The target is guanylate kinase from Actinomycetota.

Target sequence: MGSSTAKPVFVITGTSGEGKSTLARRLVERMPELQLAVSATTRPQRPGEVDGRDYWFISEDEFDRRLGEDDFLEWVELPWGPGYRSGTLLSEIERIRGKGRAPLLEIETTGALAVHDRVPGAVTIFVTAPSREELEKRLRSRATENEGEIEERLDAAEQQLELESAFDHRIVNDDFERAFSELEEIVRGDLECAGTIPARDPSTR

Starting antibody Fv, with heavy (HC) and light (LC) chains each numbered sequentially: VH: EVQLVQSGAEVKKPGASVKVSCKASGYTFTRHDIHWVRQAPGQGLEWMGRINPEYGITNYAQKFQGRVTMTRDTSISTAYMELSRLRSDDTAVYYCARQGFTYWGQGTLVTVSS VL: QSVLTQPPSVSEAPRQRVTISCSGSSSNFEDIDMHWYQQLPGKAPKLLIYYDDERLAGVSDRFSGSKSGTSASLAISGLQSEDEADYYCAAAIDDFLHVVFGGGTKLTVL

Here is the predicted structure of the unmutated complex.
């Protein structure tokens, strides 16, 4: 292998599920240096899902065993059921790095924060919908709405900005091609830096 | 045993705010999200949002964005839901529920009247 | 107005079988799991069925769930007067970040 430095972990998260998934798939198609990580889950496999492609379908006992071995990078409990869980295995990260590629995780916000807090050098990217940012600008420029409605919409925009500030990068998916170009630039830049800069503590920010 | 115990009923005037508490016991509070669901008299269930207690991360239903704030205090295993600028159609029973939706609080009646 | 549509009411005689439908408003619901709740008067909702057809431990085997396409059904066999309640379907959308409930169905046992 030509690389002496472990490839960085990239995380895409955000409030726009389909938009961020489409961005992630396009990115992996464009950049052979990346590979999308496959999550492990304890929920039952459904018709049409493929083990190893859509998820690594594992038992609750296997999940507990790996959790006890500290083999999860991040994990969450699913919203329904008797406690089904999903997460990203360290062995999946190692599998992707073993192919000479950088892992790309497309995961929900809680898991993304876990990676941000626990993995030095991880690059976290928050994808947001354009209507909330455009609404904030329009509300500040308008004189016709009453104070209650303006305050309500400003409070909503502020809550969104606080969530976004927890991550390394923010992308507004306003125009897919523009947002994708921005995403690709961020990822390509960090891949180039990783080739020349040792993995170091990100505590300076 | 898992329990979610909510604060008592409240009567508020239009324009005020209300803060409902949900105290959890019988499990590790930070390991499970808390959801808030309300039900107006004679009406159906309406999801308001959720909070992750470990990180304080929230997601709110669009209808309540800008008026609802969900918080928690991990030292006392308690989640909070605050709804501001109350109006008469906010009269409802407010429930907290643990992720998994098998454990629900007893509900808190909030009445908004002038 | 809910994106999950349920009939407002259904009724059936004791010991018979009833089904309660829940229909999603878009093709996105073909891939979304459906969950079912019972709400007795004055009580918090109780989860019965999750992930279309899995029964929560302690729920009678008289309750069963199924899903085809964007439509889900809760079936209750051997109806008893204690089954009179409101029944709700629910689903998670946007990568489990948001929950939606159906409008509810009032079951009357005649």
């Amino acid at each position: 292998m030509g690389s002496s430095t472990a490839k960085p972990v990239f995380v895409i998260t955000g409030t726009s599920g389909e938009g961020k998934s489409t961005l992630a798939r396009r990115l992996v198609e464009r950049m052979p240096e990346l590979q999308l990580a496959v999550s492990a889950t304890t929920r039952p496999q459904r018709p049409g899902e493929v083990d190893g492609r859509d998820y690594w379908f594992i038992s609750e006992d296997e999940f507990d065993r790996r959790l006890g071995e500290d083999d999860f990078l991040e994990w969450v409990e699913l919203p329904w059921g008797p406690g089904y869980r999903s997460g990203t295995l360290l062995s999946e990260i190692e599998r992707i790095r073993g192919k000479g590629r950088a892992p790309l995780l497309e995961i929900e916000t809680t898991g993304a924060l876990a990676v941000h807090d626990r993995v030095p050098g991880a690059v976290t990217i928050f994808v947001t919908a354009p209507s909330r940012e455009e609404l904030e600008k329009r509300l500040r420029s308008r004189a016709t709405e009453n104070e209650g409605e303006i305050e309500e919409r400003l409070d909503a925009a502020e809550q969104q900005l606080e969530l976004e500030s927890a991550f390394d990068h923010r992308i507004v998916n306003d125009d897919f091609e523009r947002a994708f170009s921005e995403l690709e630039e961020i990822v390509r830049g960090d891949l180039e830096c990783a080739g020349t800069i040792p993995a170091r503590d990100p505590s300076t920010r | 045993e898992v329990q979610l115990v909510q604060s008592g009923a409240e009567v508020k005037k239009p324009g005020a705010s209300v803060k409902v508490s949900c105290k959890a016991s019988g499990y590790t509070f930070t390991r499970h999200d808390i959801h808030w669901v309300r039900q107006a008299p004679g009406q159906g269930l309406e999801w308001m949002g959720r909070i992750n207690p470990e990180y304080g991360i929230t997601n709110y239903a669009q209808k309540f964005q800008g008026r609802v704030t969900m918080t928690r205090d991990t030292s006392i295993s308690t989640a909070y839901m605050e709804l501001s600028r109350l109006r008469s159609d906010d009269t409802a029973v407010y429930y907290c529920a643990r992720q998994g939706f098998t454990y629900w609080g007893q509900g808190t009646l909030v009445t908004v009247s002038s | 107005q809910s994106v999950l549509t349920q009939p407002p009411s259904v009724s059936e005689a004791p010991r018979q079988r009833v089904t309660i439908s829940c229909s999603g408003s878009s093709s996105n619901f073909e891939d979304i799991d459906m969950h079912w709740y019972q709400q007795l008067p004055g009580k918090a909702p109780k989860l019965l069925i999750y992930y279309d057809d899995e029964r929560l431990a302690g729920v009678s085997d008289r309750f069963s769930g199924s899903k085809s396409g964007t439509s889900a059904s809760l079936a209750i066999s051997g109806l008893q007067s204690e089954d009179e309640a409101d029944y709700y379907c629910a689903a998670a959308i946007d990568d489990f970040l948001h929950v939606v409930f159906g409008g509810g169905t009032k079951l009357t046992v005649l």

All structures and binding effects here are computed estimates, and none has been tested by experiment.

Does HC I57Q/HC F101G/LC D33G improve binding, or is it a liability?

Result: A predicted liability, with no reliable pose. In the starting design, HC I57 rests on target T109, L113 and L163, HC F101 on target W80, and LC D33 forms a salt bridge with target R46. Glutamine is polar and glycine has no side chain, so any of these swaps could be costly.

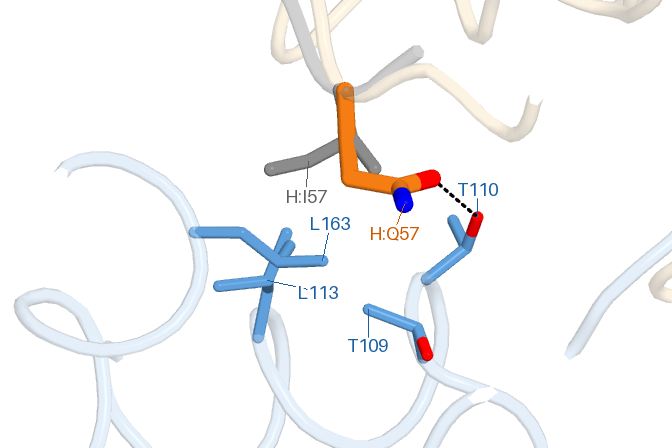
HC I57Q beside target T109, T110, L113 and L163, with the old side chain gray, the new one orange and target residues blue. Each close-up shows one of several predicted models, with close polar atoms joined by dashes; the text goes by what most predictions agree on, which may be fewer bonds.

Would you call HC R31I/HC F101L/LC E54S a gain or a loss for binding?

Result: Seemingly a loss, and the model cannot place it confidently. Originally HC R31 lies against target W75, while LC E54 only grazes target P44 and Y84. Leucine at HC 101 may cover target W80 less well than an aromatic ring, though that swap is not isolated.

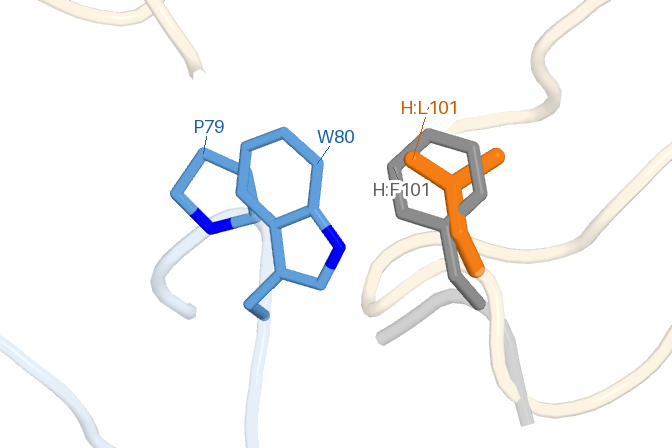
HC F101L by target P79 and W80, with the variant overlaid on the earlier pose.

Is binding preserved in the HC R50P/LC H35R/LC L97F variant?

Result: No, it is predicted to fall sharply, and the pose is uncertain. HC R50 and LC L97 had little contact with the target, but LC H35 sat against target W80. A long, charged arginine may fit poorly there, and proline could distort the strand leading into CDR-H2.

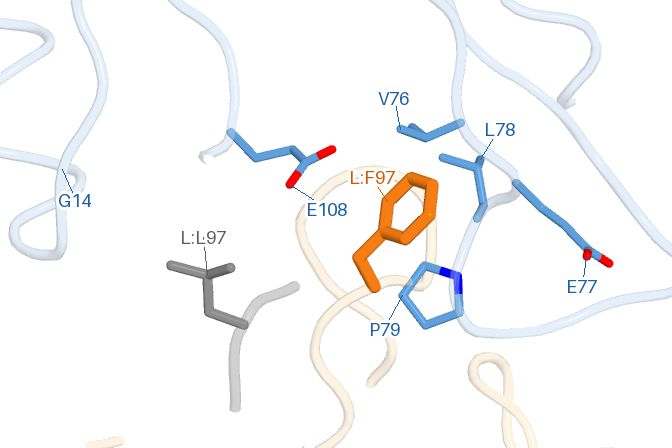
LC L97F near target G14, P79 and E108, with the variant superimposed on the earlier pose.

Does HC N52D/LC D33I/LC A91N help binding, or hurt it?

Result: It hurts badly in the prediction, and no dependable pose emerges. Isoleucine cannot keep the salt bridge from LC D33 to target R46. HC N52 and LC A91 only brushed target T110 and W80, respectively, but a new charge or extra bulk could also be unwelcome.

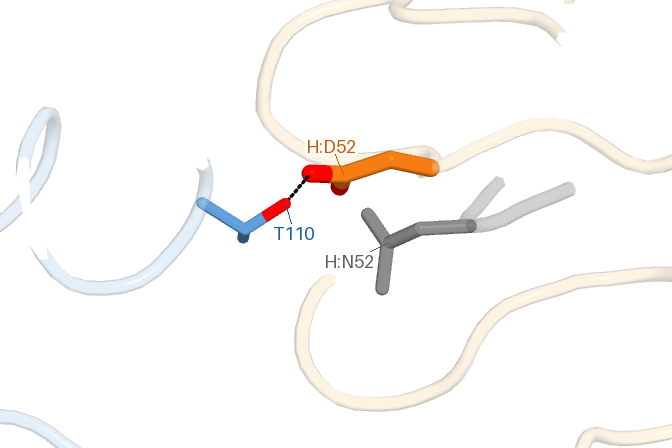
HC N52D next to target T110.

In your view, is HC R50G/HC Y55I/HC I57V a gain or a loss?

Result: A computed loss, again without a trustworthy pose. HC Y55 and HC I57 originally cover a target helix around T109, T110 and L113. All three swaps shrink side chains, which may leave that surface poorly covered.

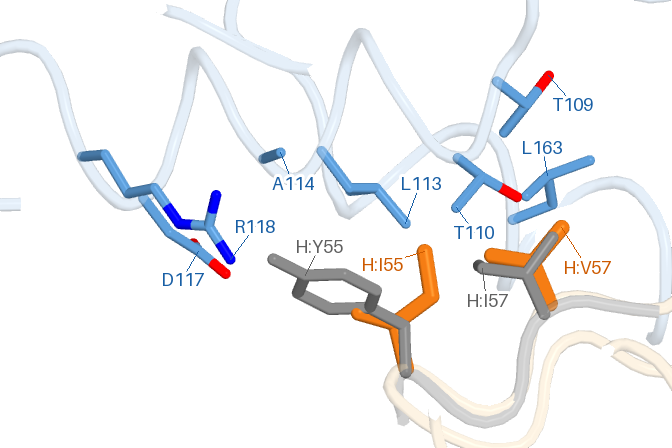
HC Y55I/HC I57V near target T109, T110, L113 and L163, with the variant overlaid on the earlier pose.

Does binding survive in HC Y55W/LC Y51L/LC F96Y?

Result: Yes, predicted binding is essentially preserved, and the starting design stays. HC W55 keeps target L113 and trades T110 for A114, while LC Y96 meets target P79 as phenylalanine did. LC L51 retains target Y84 but gives up packing and a backbone hydrogen bond with W80. These changes are either tolerated or offset one another.

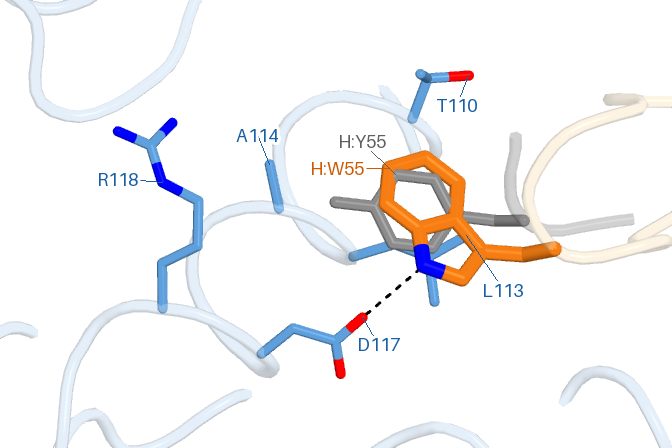
HC Y55W beside target T110, L113, A114 and R118.

Does HC I57T improve binding, or is it a liability?

Result: It is a modeled liability. Isoleucine nestles against target T109, L113 and L163, whereas threonine makes no lasting contact. This lone swap suggests the patch needs a sizable hydrophobic side chain, consistent with the earlier variants carrying glutamine or valine.

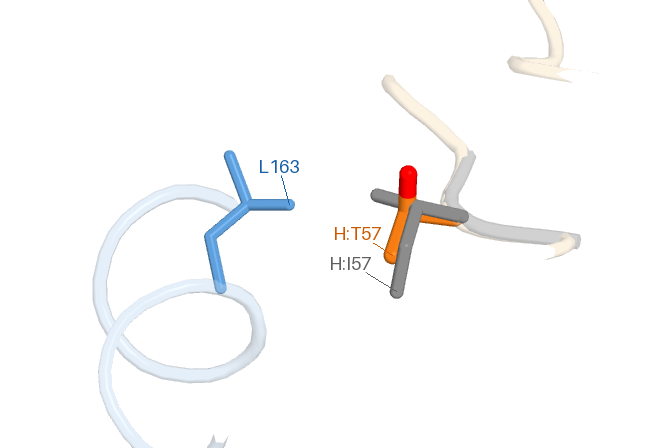
HC I57T and target L163, with the old binder placed on the new pose.

Would you expect a gain or a loss from HC Q99G/HC G100D/LC F96N?

Result: Seemingly a gain, and it becomes the working design. HC Q99 and HC G100 had hydrogen bonded to the target backbone at E77 and P79, respectively, and LC F96 leaned on P79. Their replacements touch the target only lightly.

Elsewhere, HC D33 gains a backbone hydrogen bond to target E77 despite their like charges, and HC Y55 bonds to target R118. HC Y55 also leaves target L113, and HC I57 leaves L163. Less bulk may let the target's P79–W80 loop settle differently, but no single swap can take the credit.

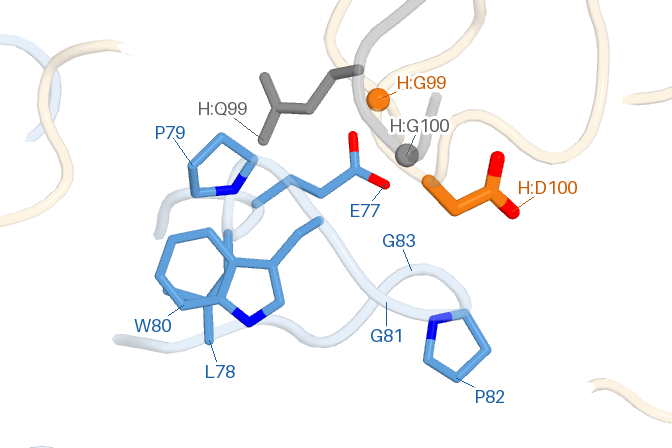
HC Q99G/HC G100D along the target stretch from E77 to G83.

Is binding preserved with LC L56I?

Result: Yes, it is essentially unchanged in the model, and the swap is not kept. Neither side chain at this CDR-L2 position holds a contact with the target, so exchanging similar hydrophobic residues probably matters little.

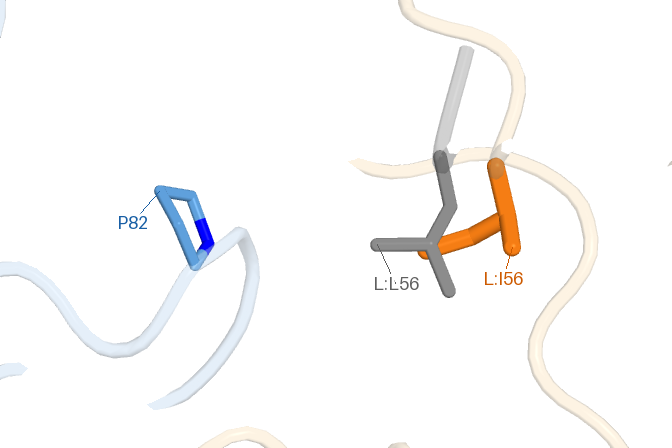
LC L56I with target P82.

Is LC Y50V/LC N96D/LC V99W an improvement or a liability?

Result: A predicted liability. LC V50 lies on target W80 and G81, losing tyrosine's contact with P82, and LC D96 loses even a light touch on the target. The bulkier LC W99 presses on target P79 and W80. Farther away, HC bonds to target R118, D155 and Q159 disappear, suggesting that repacking around this loop disturbs the wider fit.

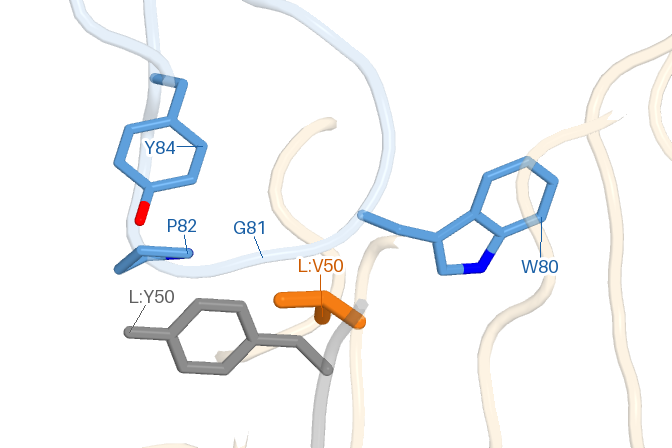
LC Y50V beside target W80, G81, P82 and Y84.

Would you judge HC E54Y/LC A91S/LC L97I a gain or a loss?

Result: A computed gain, carried forward as the working design. HC 54 exchanges a hydrogen bond to target W75 for packing against it, a natural role for an aromatic ring. LC S91 and LC I97 just reach target W80 and T109, respectively. HC R31 also gains salt bridges to target E60 and E77 and a hydrogen bond to the G83 backbone. Tyrosine is a plausible contributor, though it is not tested alone.

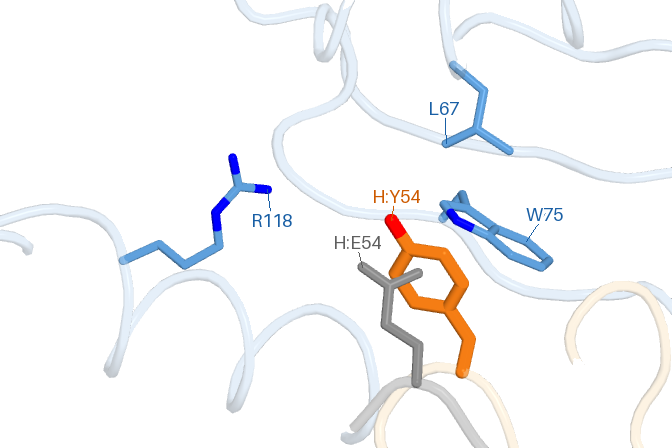
HC E54Y among target L67, W75 and R118.

Does binding hold up in HC D33T/HC Y54H/LC Y50E?

Result: No, the model has it greatly reduced. HC T33 keeps the backbone bond to target E77 without the charge repulsion, and HC H54 still meets target W75. LC E50 bonds to the target G81 backbone but loses P82, whose ring probably suits an aromatic partner better. HC R31 abandons target E60, E77 and G83 for D64 and L67, possibly a poor trade.

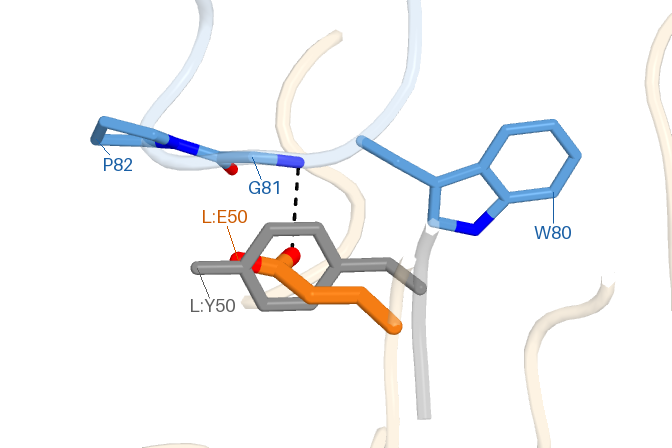
LC Y50E beside target W80, G81 and P82.

Does HC N52T/HC Y54L/LC A92T strengthen binding, or weaken it?

Result: It weakens predicted binding considerably. HC T52 eases away from target T110, and HC L54 loses tyrosine's contact with target W75. LC T92 still meets target W80, but its branched side chain may crowd a spot that alanine fits. Hydrogen bonds from HC Y55 and LC Y51 to the target backbone also vanish.

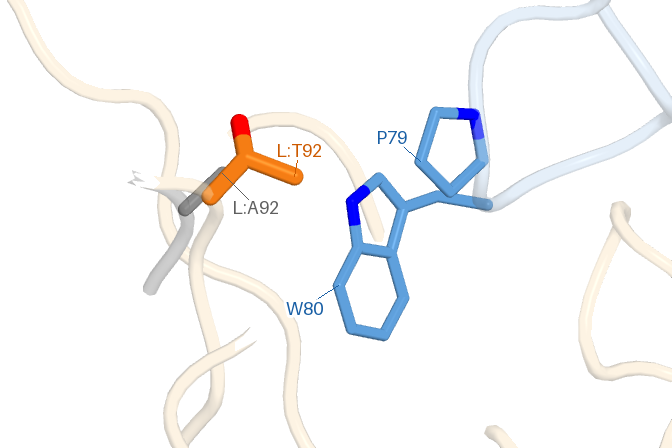
LC A92T next to target P79 and W80.

What about HC N52T alone: a gain or a loss?

Result: Seemingly a gain, so it joins the working design. Asparagine packed against target T110 and threonine merely skims it, so the contacts do not explain the benefit. The outcome does point to HC Y54L, LC A92T or both as the trouble in the previous variant.

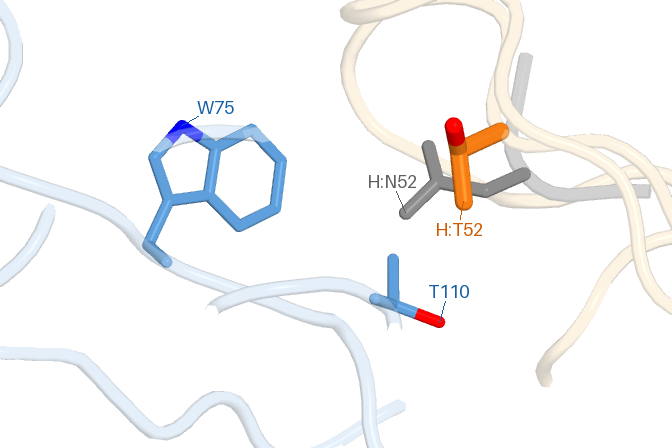
HC N52T near target W75 and T110.

Is binding preserved in HC N59D/HC G99S/LC Y50F?

Result: No, it drops steeply in the prediction, and the pose shifts. HC 59 switches its hydrogen bonding from target T110 to S16, and HC R31 loses target E60 and G83. HC S99 keeps glycine's backbone bond to target W80, while LC F50 keeps target G81 and P82 and adds Y84. The new charge, the added side chain or the missing hydroxyl could each be responsible.

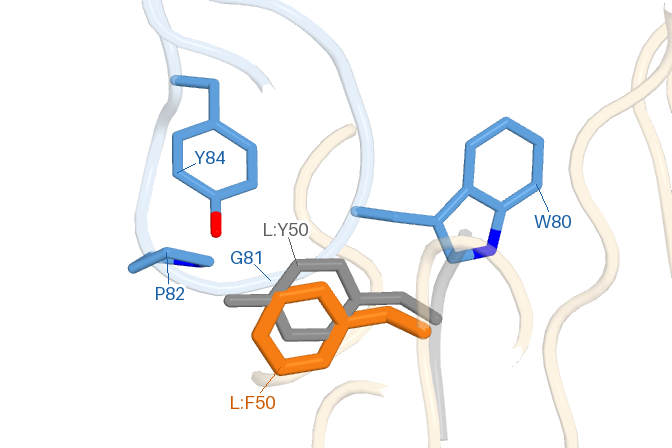
LC Y50F by target W80, G81, P82 and Y84, with the old binder placed on the new pose.

Does HC G99T/LC Y50F/LC V99I improve binding, or is it a liability?

Result: A large modeled liability. HC T99 retains the backbone bond to target W80 and adds packing on E77 and P79, while LC F50 and LC I99 keep their predecessors' partners. The contacts show no obvious defect, though the extra bulk may strain a close fit.

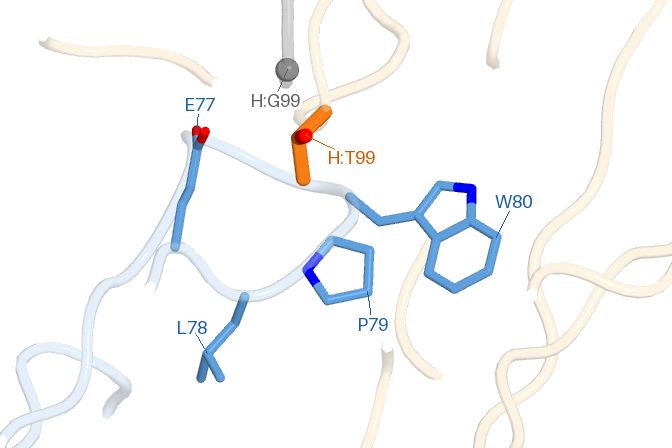
HC G99T against target E77, L78, P79 and W80.

Would you call HC G99E a gain or a loss?

Result: Seemingly a heavy loss, with no credible pose. Glycine lets the binder backbone approach and bond to target W80, whereas glutamate brings bulk and negative charge near target E77. Together with the serine and threonine variants, this suggests that the working design has little room for a side chain here.

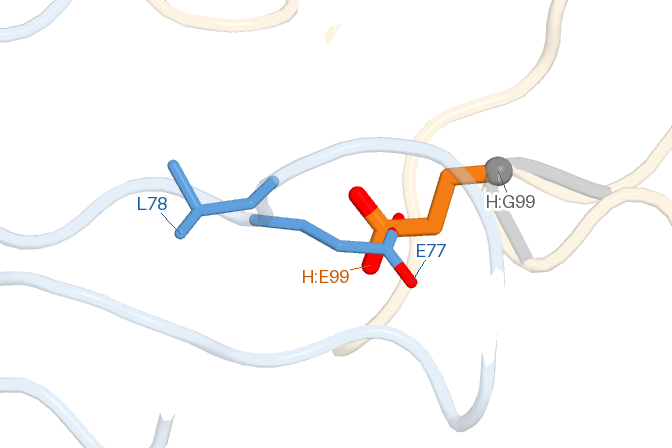
HC G99E near target E77 and L78, with the variant overlaid on the earlier pose.

The best design overall carries HC N52T/HC E54Y/HC Q99G/HC G100D/LC A91S/LC F96N/LC L97I. It is predicted to bind far better than the start, with a confidently modeled interface.

Final sequence: VH: EVQLVQSGAEVKKPGASVKVSCKASGYTFTRHDIHWVRQAPGQGLEWMGRITPYYGITNYAQKFQGRVTMTRDTSISTAYMELSRLRSDDTAVYYCARGDFTYWGQGTLVTVSS VL: QSVLTQPPSVSEAPRQRVTISCSGSSSNFEDIDMHWYQQLPGKAPKLLIYYDDERLAGVSDRFSGSKSGTSASLAISGLQSEDEADYYCASAIDDNIHVVFGGGTKLTVL

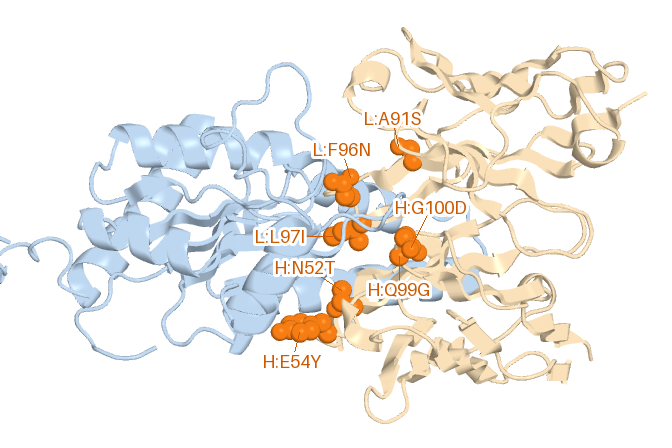
The whole final complex, with the target pale blue, the binder pale orange and side chains that differ from the start as orange spheres.

The predictions favor a binder that encloses target W80. HC F101 and LC H35, L47, A92 and V99 surround it, LC Y37 hydrogen bonds to it, and glycine at HC 99 allows a close backbone bond. Tyrosines at LC 50 and 51 cover the rest of that target loop, out to Y84.

On the neighboring target strand and helix, the models favor aromatic HC Y54 against W75, HC Y55 against A114 and R118, and hydrophobic HC I57 against T110 and L113. Threonine is preferred to asparagine at HC 52, and HC N59 supplies a hydrogen bond to target T110. Complementary charges complete the fit: HC R31 with target E60 and E77, HC R87 with target E152, LC D33 with target R46, and LC D95 with target K20.

The clearest predicted hazards are glutamate at HC 99 and a small polar residue at HC 57. Combined swaps also caution against other side chains at HC 99, extra bulk around target W80, and replacing HC Y54, HC F101, LC D33 or LC Y50.